# Mutating a minibinder against a DUF1353 domain-containing protein

The target is a DUF1353 domain-containing protein.

Target sequence: MEINRLNTSPIDDKYWEVLEEYSYETSKGLVVVPKGFRTDYASVPKIFRNIINTYGKHGRAAVVHDWLYSSQCKIDITRAEADKIFLEIMVEWNVKKYKRLLMYYLVRMFGGSHFRKGD

Starting binder: NEEEKKEDKELALEIINIAKKDLEEGDDEELLMIYGDAASEIAKEQGISIFEAVRKFANMTIAFFEKKIAEMQ

All structures and binding changes here are computed predictions, not laboratory measurements.

1. With the starting binder as the baseline, the first candidate changes leucine 11 to threonine and isoleucine 34 to tryptophan. Leu11, in helix 1, rests against the target's Leu101, Tyr104 and Tyr105, while Ile34, in helix 2, grazes its Tyr98 and Lys99. This variant loses predicted affinity, and it cannot be placed reliably on the target. A smaller, more polar residue at 11 or a bulky one at 34 could be responsible. Neither is kept.

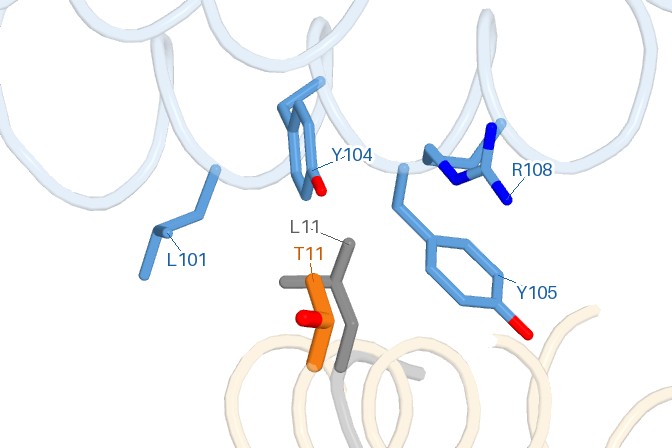
Leucine 11 to threonine, with the old side chain in gray, the new one in orange and the target's Leu101, Tyr104, Tyr105 and Arg108 in blue. Only one of the repeated predictions is pictured each time, with dashes for its possible hydrogen bonds; the discussion ignores those that don't recur across predictions.

2. Glutamate 45 to glutamine removes a charge from a helix 2 residue that only brushes the target's Lys46. With this mutation, the binder is expected to bind about as tightly. Gln45 makes no lasting contact, and the binder's Lys68 leaves the target's Met109. The charge at 45 seems to matter little, and the baseline stays.

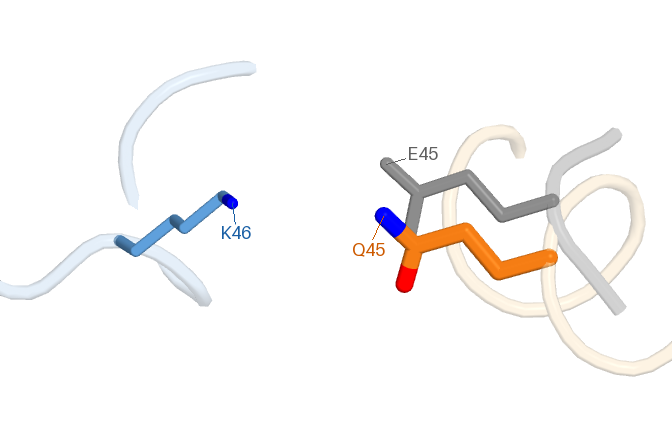
Glutamate 45 to glutamine, shown with the target's Lys46.

3. This candidate combines aspartate 8 to isoleucine in helix 1 with serine 40 to leucine in helix 2. Asp8 forms a salt bridge with the target's Arg108, and Ser40 hydrogen-bonds to its Asn50. The prediction is a far better binder, which becomes the baseline. Ile8 lies against the target's Tyr105, Arg108 and Met109, while Leu40 finds no regular partner. Among other shifts, the binder's Glu4 takes up a salt bridge with Arg108, and its Ile34 and Asp37 gain hydrogen bonds to the target's Lys96 and Tyr98, respectively. Isoleucine plausibly covers nonpolar surface that aspartate suits poorly, although the pair does not show how much each mutation contributes.

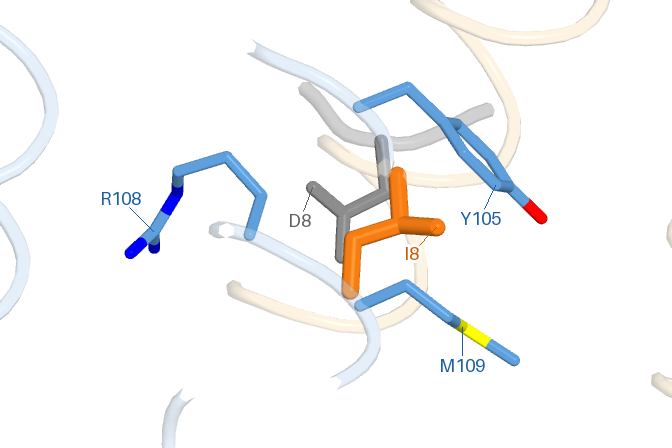
Aspartate 8 to isoleucine, with the target's Tyr105, Arg108 and Met109.

4. Alanine 19 to methionine lengthens a helix 1 side chain that has no consistent contact with the target. Predicted binding improves, and Met19 joins the baseline. It just reaches the target's Tyr98, but the binder's Glu4, Ile15 and Thr61 now settle against the target's Arg108, Leu102 and Phe48, respectively. With so light a direct contact, the benefit may come from how the larger side chain seats the surrounding helices.

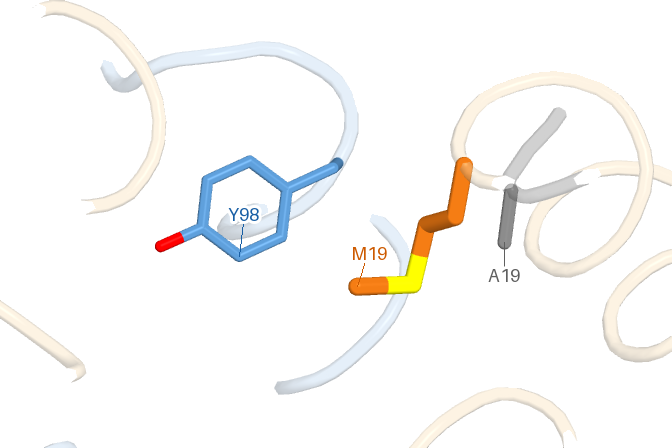
Alanine 19 to methionine, shown with the target's Tyr98.

5. Next come isoleucine 34 to valine and methionine 60 to isoleucine. Ile34 touches the target's Tyr98 and makes a backbone hydrogen bond with its Lys96, while Met60, in helix 3, meets its Ile47. The variant roughly keeps its predicted affinity and is not adopted. Both new residues preserve those contacts, as conservative hydrophobic swaps often do. The binder's Glu4 loses a salt bridge with the target's Arg79 and its packing against Arg108, at no apparent cost.

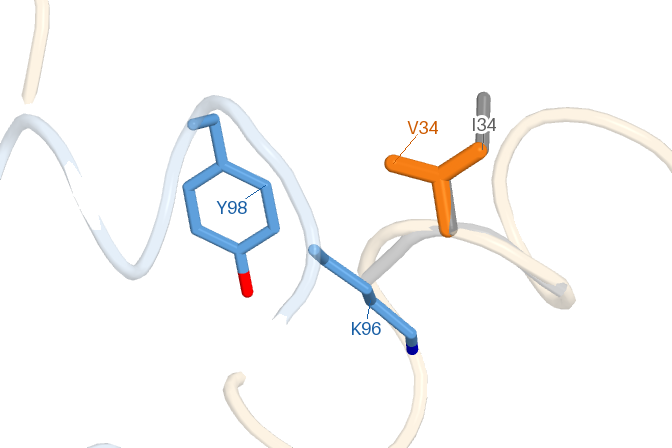
Isoleucine 34 to valine, with the target's Lys96 and Tyr98.

6. Methionine 33 to tyrosine is paired with tyrosine 35 to alanine, both in helix 2. Met33 has a backbone hydrogen bond with the target's Lys96, and Tyr35 leans on its Tyr98. With these mutations, the binder is expected to bind far less tightly, so both are dropped. No dependable bound arrangement emerges. Removing the ring at 35 may deprive Tyr98 of an aromatic partner, but adding a ring at 33 could also be disruptive.

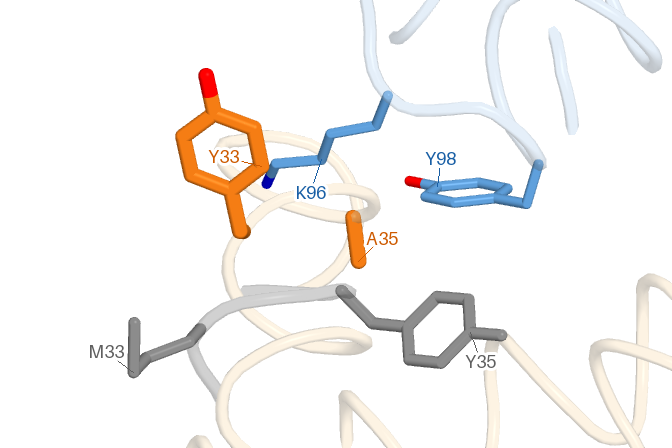
Methionine 33 to tyrosine and tyrosine 35 to alanine, overlaid on the baseline's pose with the target's Lys96 and Tyr98.

7. Isoleucine 34 to tryptophan now appears alone, at the position that contacts the target's Lys96 and Tyr98. The modelled result is a worse binder, and the baseline holds. Trp34 retains the backbone hydrogen bond but gives up the packing against Tyr98. The binder's Glu14 also loses its salt bridge with the target's Lys97, and its Ile15 leaves the target's Leu102. The large indole probably fits poorly here, disturbing contacts as far away as helix 1.

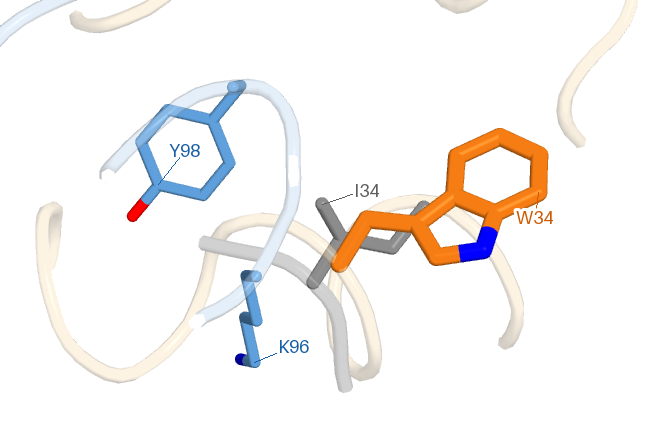
Isoleucine 34 to tryptophan, with the target's Lys96 and Tyr98.

8. This candidate changes methionine 33 to glutamate and tyrosine 35 to methionine, again replacing partners of the target's Lys96 and Tyr98. Predicted binding suffers greatly, and neither mutation is kept. Glu33 still makes the backbone hydrogen bond and Met35 still touches Tyr98, but the binder's Ile34 loses its own bond to Lys96, and its Glu41 parts from the target's Asn50. Both candidates lacking Tyr35 fare badly, which suggests that its ring matters, though both also replace Met33.

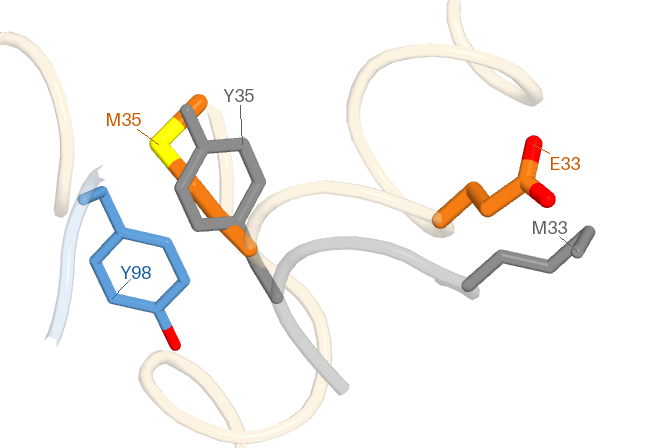
Tyrosine 35 to methionine and methionine 33 to glutamate, shown with the target's Tyr98.

9. Glutamate 41 to proline alters a helix 2 residue that lies against the target's Asn50. The proline variant keeps about the same computed affinity, leaving the baseline in place. Pro41 still touches Asn50, while the binder's Glu4 sheds some contact with the target's arginines. Proline usually strains a helix, so the tolerance is notable, and it suggests that the glutamate's charge contributes little.

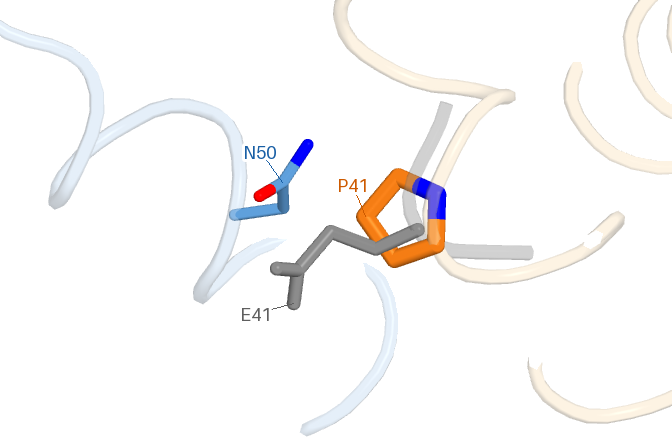
Glutamate 41 to proline, beside the target's Asn50.

10. Glutamate 7 to valine in helix 1 accompanies phenylalanine 65 to tyrosine in helix 3. Glu7 hydrogen-bonds to the target's Tyr104 and forms a salt bridge with its Arg108, while Phe65 sits against its Leu102 and Tyr105. With this pair, the binder is expected to bind much less tightly, and the baseline is retained. Val7 has no stable contact. Tyr65 keeps the ring's partners and adds a hydrogen bond to the backbone of Leu102. The cost could lie in the lost polar contacts at 7, the hydroxyl at 65, or both.

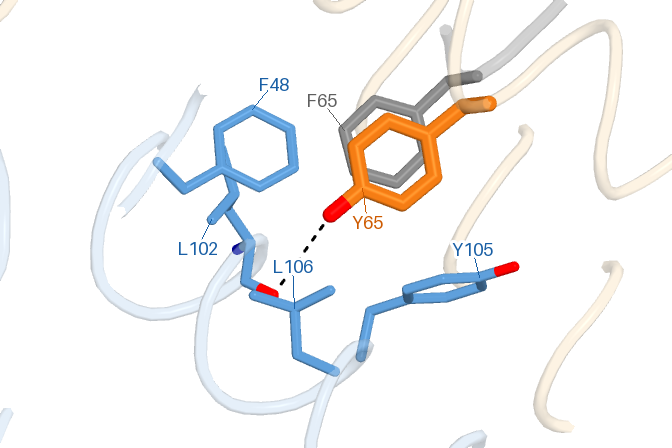
Phenylalanine 65 to tyrosine, with the target's Phe48, Leu102, Tyr105 and Leu106.

11. Phenylalanine 65 to tyrosine by itself adds just a hydroxyl to the ring that meets the target's Leu102 and Tyr105. The prediction is a far worse binder, which is set aside. Tyr65 still touches both residues, now without the hydrogen bond, and the binder's Ile15 loses contact with Leu102. This mutation is therefore enough for a large predicted loss even with Glu7 intact. The site is probably too cramped or too nonpolar for the hydroxyl.

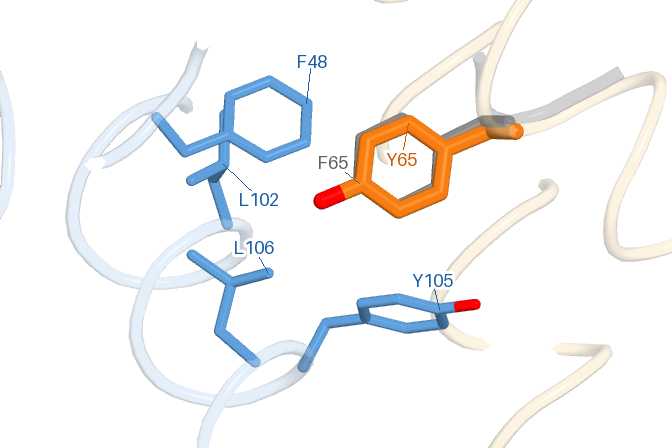
Phenylalanine 65 to tyrosine alone, among the target's Phe48, Leu102, Tyr105 and Leu106.

12. Leucine 11 to proline replaces the helix 1 side chain that spans the target's Leu101, Tyr104 and Tyr105. Modelled binding suffers severely, so Leu11 stays. Pro11 reaches only Tyr104, and the binder's Glu4 loses its salt bridges with the target's Arg79 and Arg108. Proline has less reach than leucine and lacks the backbone hydrogen that helps hold a helix together, so it likely harms both packing and local shape.

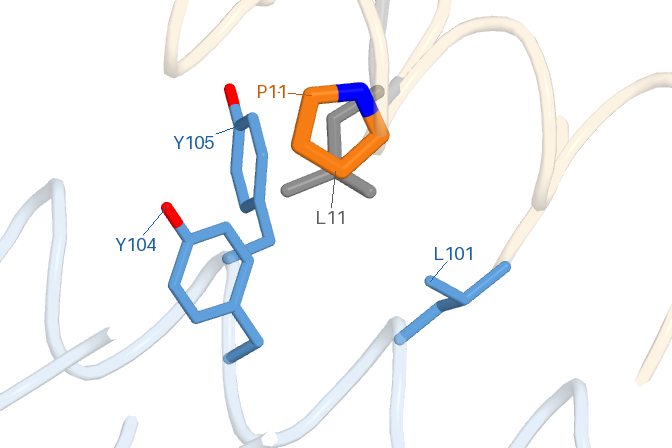
Leucine 11 to proline, with the target's Leu101, Tyr104 and Tyr105.

13. Phenylalanine 65 to leucine puts a smaller hydrophobic side chain where the ring contacts the target's Leu102 and Tyr105. The leucine variant gains predicted affinity and becomes the baseline. Leu65 itself touches only Tyr105, but the binder's Ile15, Thr61 and Phe64 pick up contacts with the target's Tyr105, Leu102 and Phe110, respectively. Less bulk at 65 may let these neighbors close in, which would also explain the trouble with tyrosine. The gain comes even though the binder's Glu7 loses its polar links to the target's Tyr104 and Arg108.

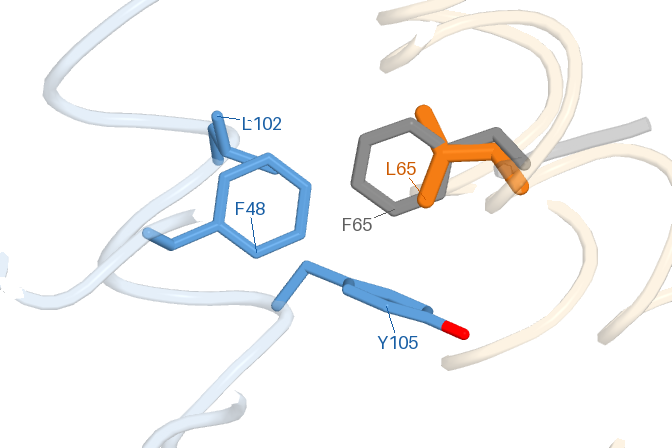
Phenylalanine 65 to leucine, with the target's Phe48, Leu102 and Tyr105.

14. Isoleucine 34 to glutamate introduces a negative charge at the residue that adjoins the target's Lys96 and Tyr98. With glutamate here, the binder is expected to bind about as tightly, and Ile34 remains in the baseline. Glu34 preserves both the backbone hydrogen bond and the contact with Tyr98. Its carbon stem can apparently supply that packing, as valine does and tryptophan does not.

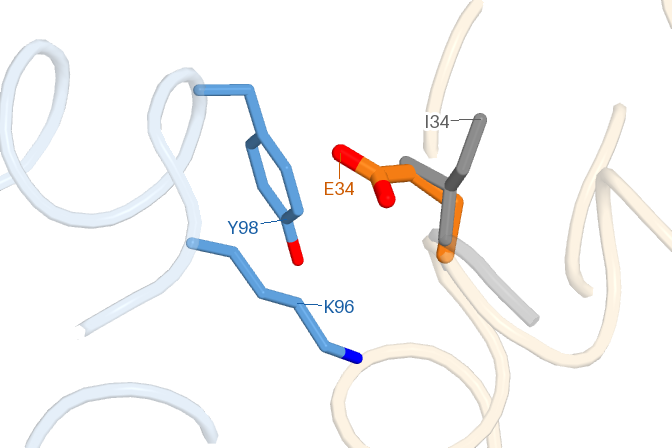
Isoleucine 34 to glutamate, with the target's Lys96 and Tyr98.

15. Leucine 11 to phenylalanine enlarges the side chain nestled against the target's Leu101, Tyr104 and Tyr105. The computed outcome is a worse binder, and the mutation is discarded. Phe11 holds on to Leu101 and Tyr104 but loses Tyr105. Being hydrophobic seems insufficient here: leucine's branched tip probably matches this surface better than a flat ring does.

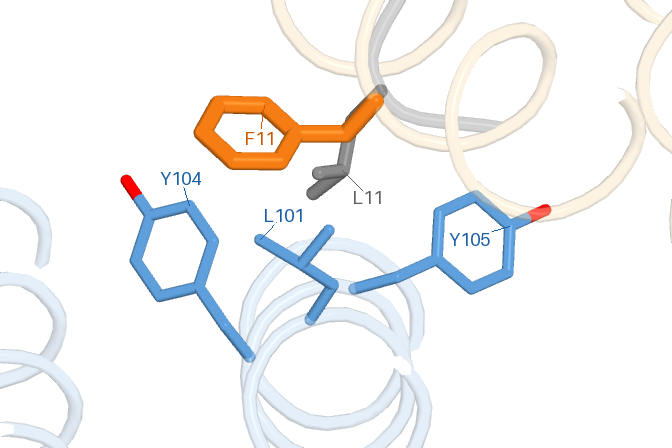
Leucine 11 to phenylalanine, with the target's Leu101, Tyr104 and Tyr105.

16. Isoleucine 34 to glutamate returns alongside leucine 40 to glutamate. Ile34 contacts the target's Lys96 and Tyr98, whereas Leu40 has no settled partner. Predicted binding is essentially unaffected, and the baseline is unchanged. Glu34 keeps the same contacts, Glu40 stays unengaged, and the binder's Met60 regains contact with the target's Ile47. That Leu40 is so easily replaced points to Ile8 as the likelier source of the gain in candidate 3.

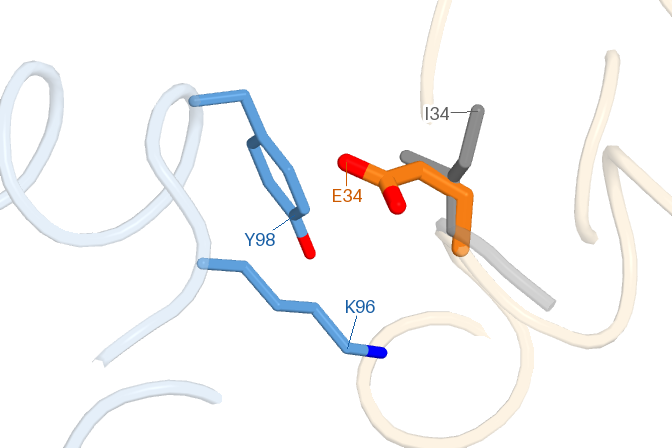
The isoleucine 34 to glutamate mutation of this pair, with the target's Lys96 and Tyr98.

17. Here isoleucine 34 to glutamate is combined with glutamate 41 to proline. Ile34 meets the target's Lys96 and Tyr98, and in this baseline Glu41 both touches and hydrogen-bonds to its Asn50. The variant keeps roughly the same predicted affinity and is not carried forward. Glu34 maintains its position's contacts, while Pro41 rests on Asn50 without the hydrogen bond. Mutations that are tolerated separately are, in this case, tolerated together.

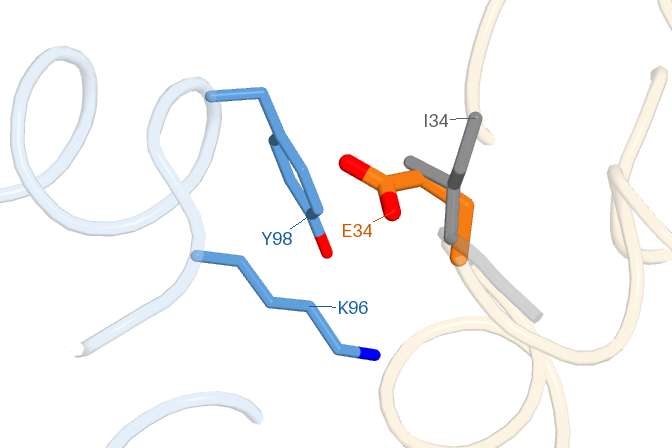
Isoleucine 34 to glutamate in this candidate, beside the target's Lys96 and Tyr98.

18. Glutamate 41 to histidine swaps the acid that touches and hydrogen-bonds to the target's Asn50 for a polar ring. With histidine, the binder is expected to bind about as tightly, so the baseline stands. His41 keeps the contact but not the hydrogen bond. That bond seems to be worth little, perhaps because water can satisfy the same groups.

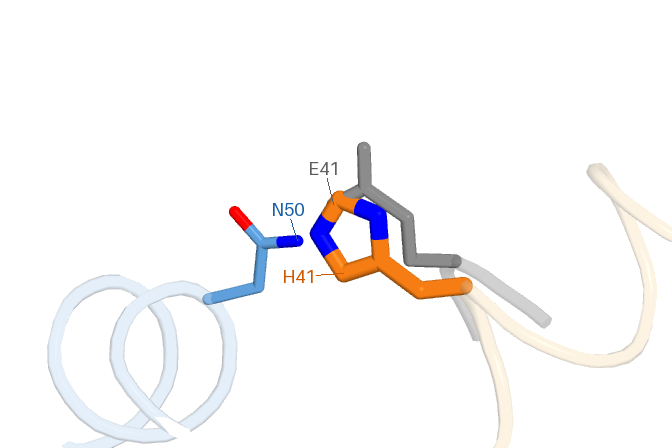
Glutamate 41 to histidine, beside the target's Asn50.

19. Glutamate 14 to aspartate keeps the charge but shortens a helix 1 side chain that lies against the target's Leu101. The prediction is no real change in binding, and the baseline keeps Glu14. Asp14 no longer makes a consistent contact, which suggests that this position's touch on Leu101 is dispensable.

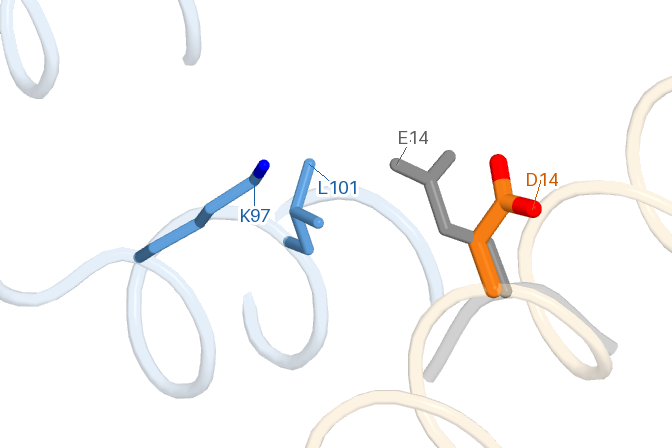
Glutamate 14 to aspartate, shown with the target's Lys97 and Leu101.

The best design overall is candidate 13, which is predicted to bind far better than the starting binder and has a confidently modelled interface. It carries aspartate 8 to isoleucine, alanine 19 to methionine, serine 40 to leucine and phenylalanine 65 to leucine.

Final binder: NEEEKKEIKELALEIINIMKKDLEEGDDEELLMIYGDAALEIAKEQGISIFEAVRKFANMTIAFLEKKIAEMQ

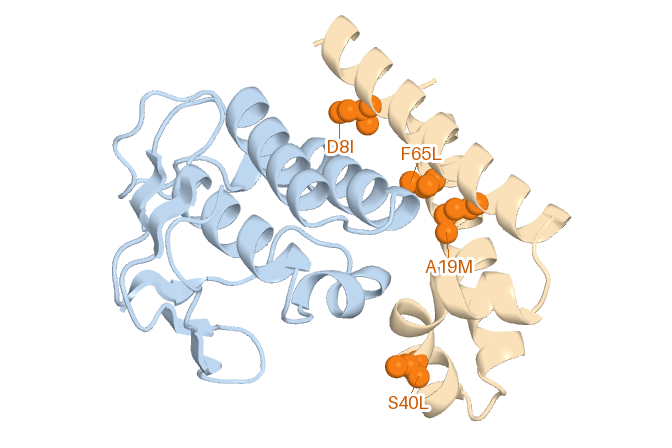
The whole final complex, with the target in pale blue, the binder in pale orange and the side chains that differ from the start as orange spheres.

Against this target, the predictions favor well-fitted hydrophobic side chains along the target helix that runs from Tyr98 to Met109. Binder positions 8, 11, 15 and 65 gather around the target's Tyr105. Isoleucine appears to suit position 8, and leucine is the best residue tried at both 11 and 65. The binder's Phe57, Thr61 and Phe64 extend this nonpolar face over the target's Phe48, although no candidate varies them. Near the target's Tyr98, the predictions favor methionine over alanine at binder position 19, Met33 and Tyr35 kept together, and a modestly sized residue at 34, whether nonpolar or acidic.

Binder positions 14, 40, 41, 45 and 60 accept the replacements tried with little predicted effect, and several polar contacts come and go without evident cost. What the predictions advise against is extra bulk or a hydroxyl at 65, proline or phenylalanine at 11, tryptophan at 34, and replacing Met33 and Tyr35 together.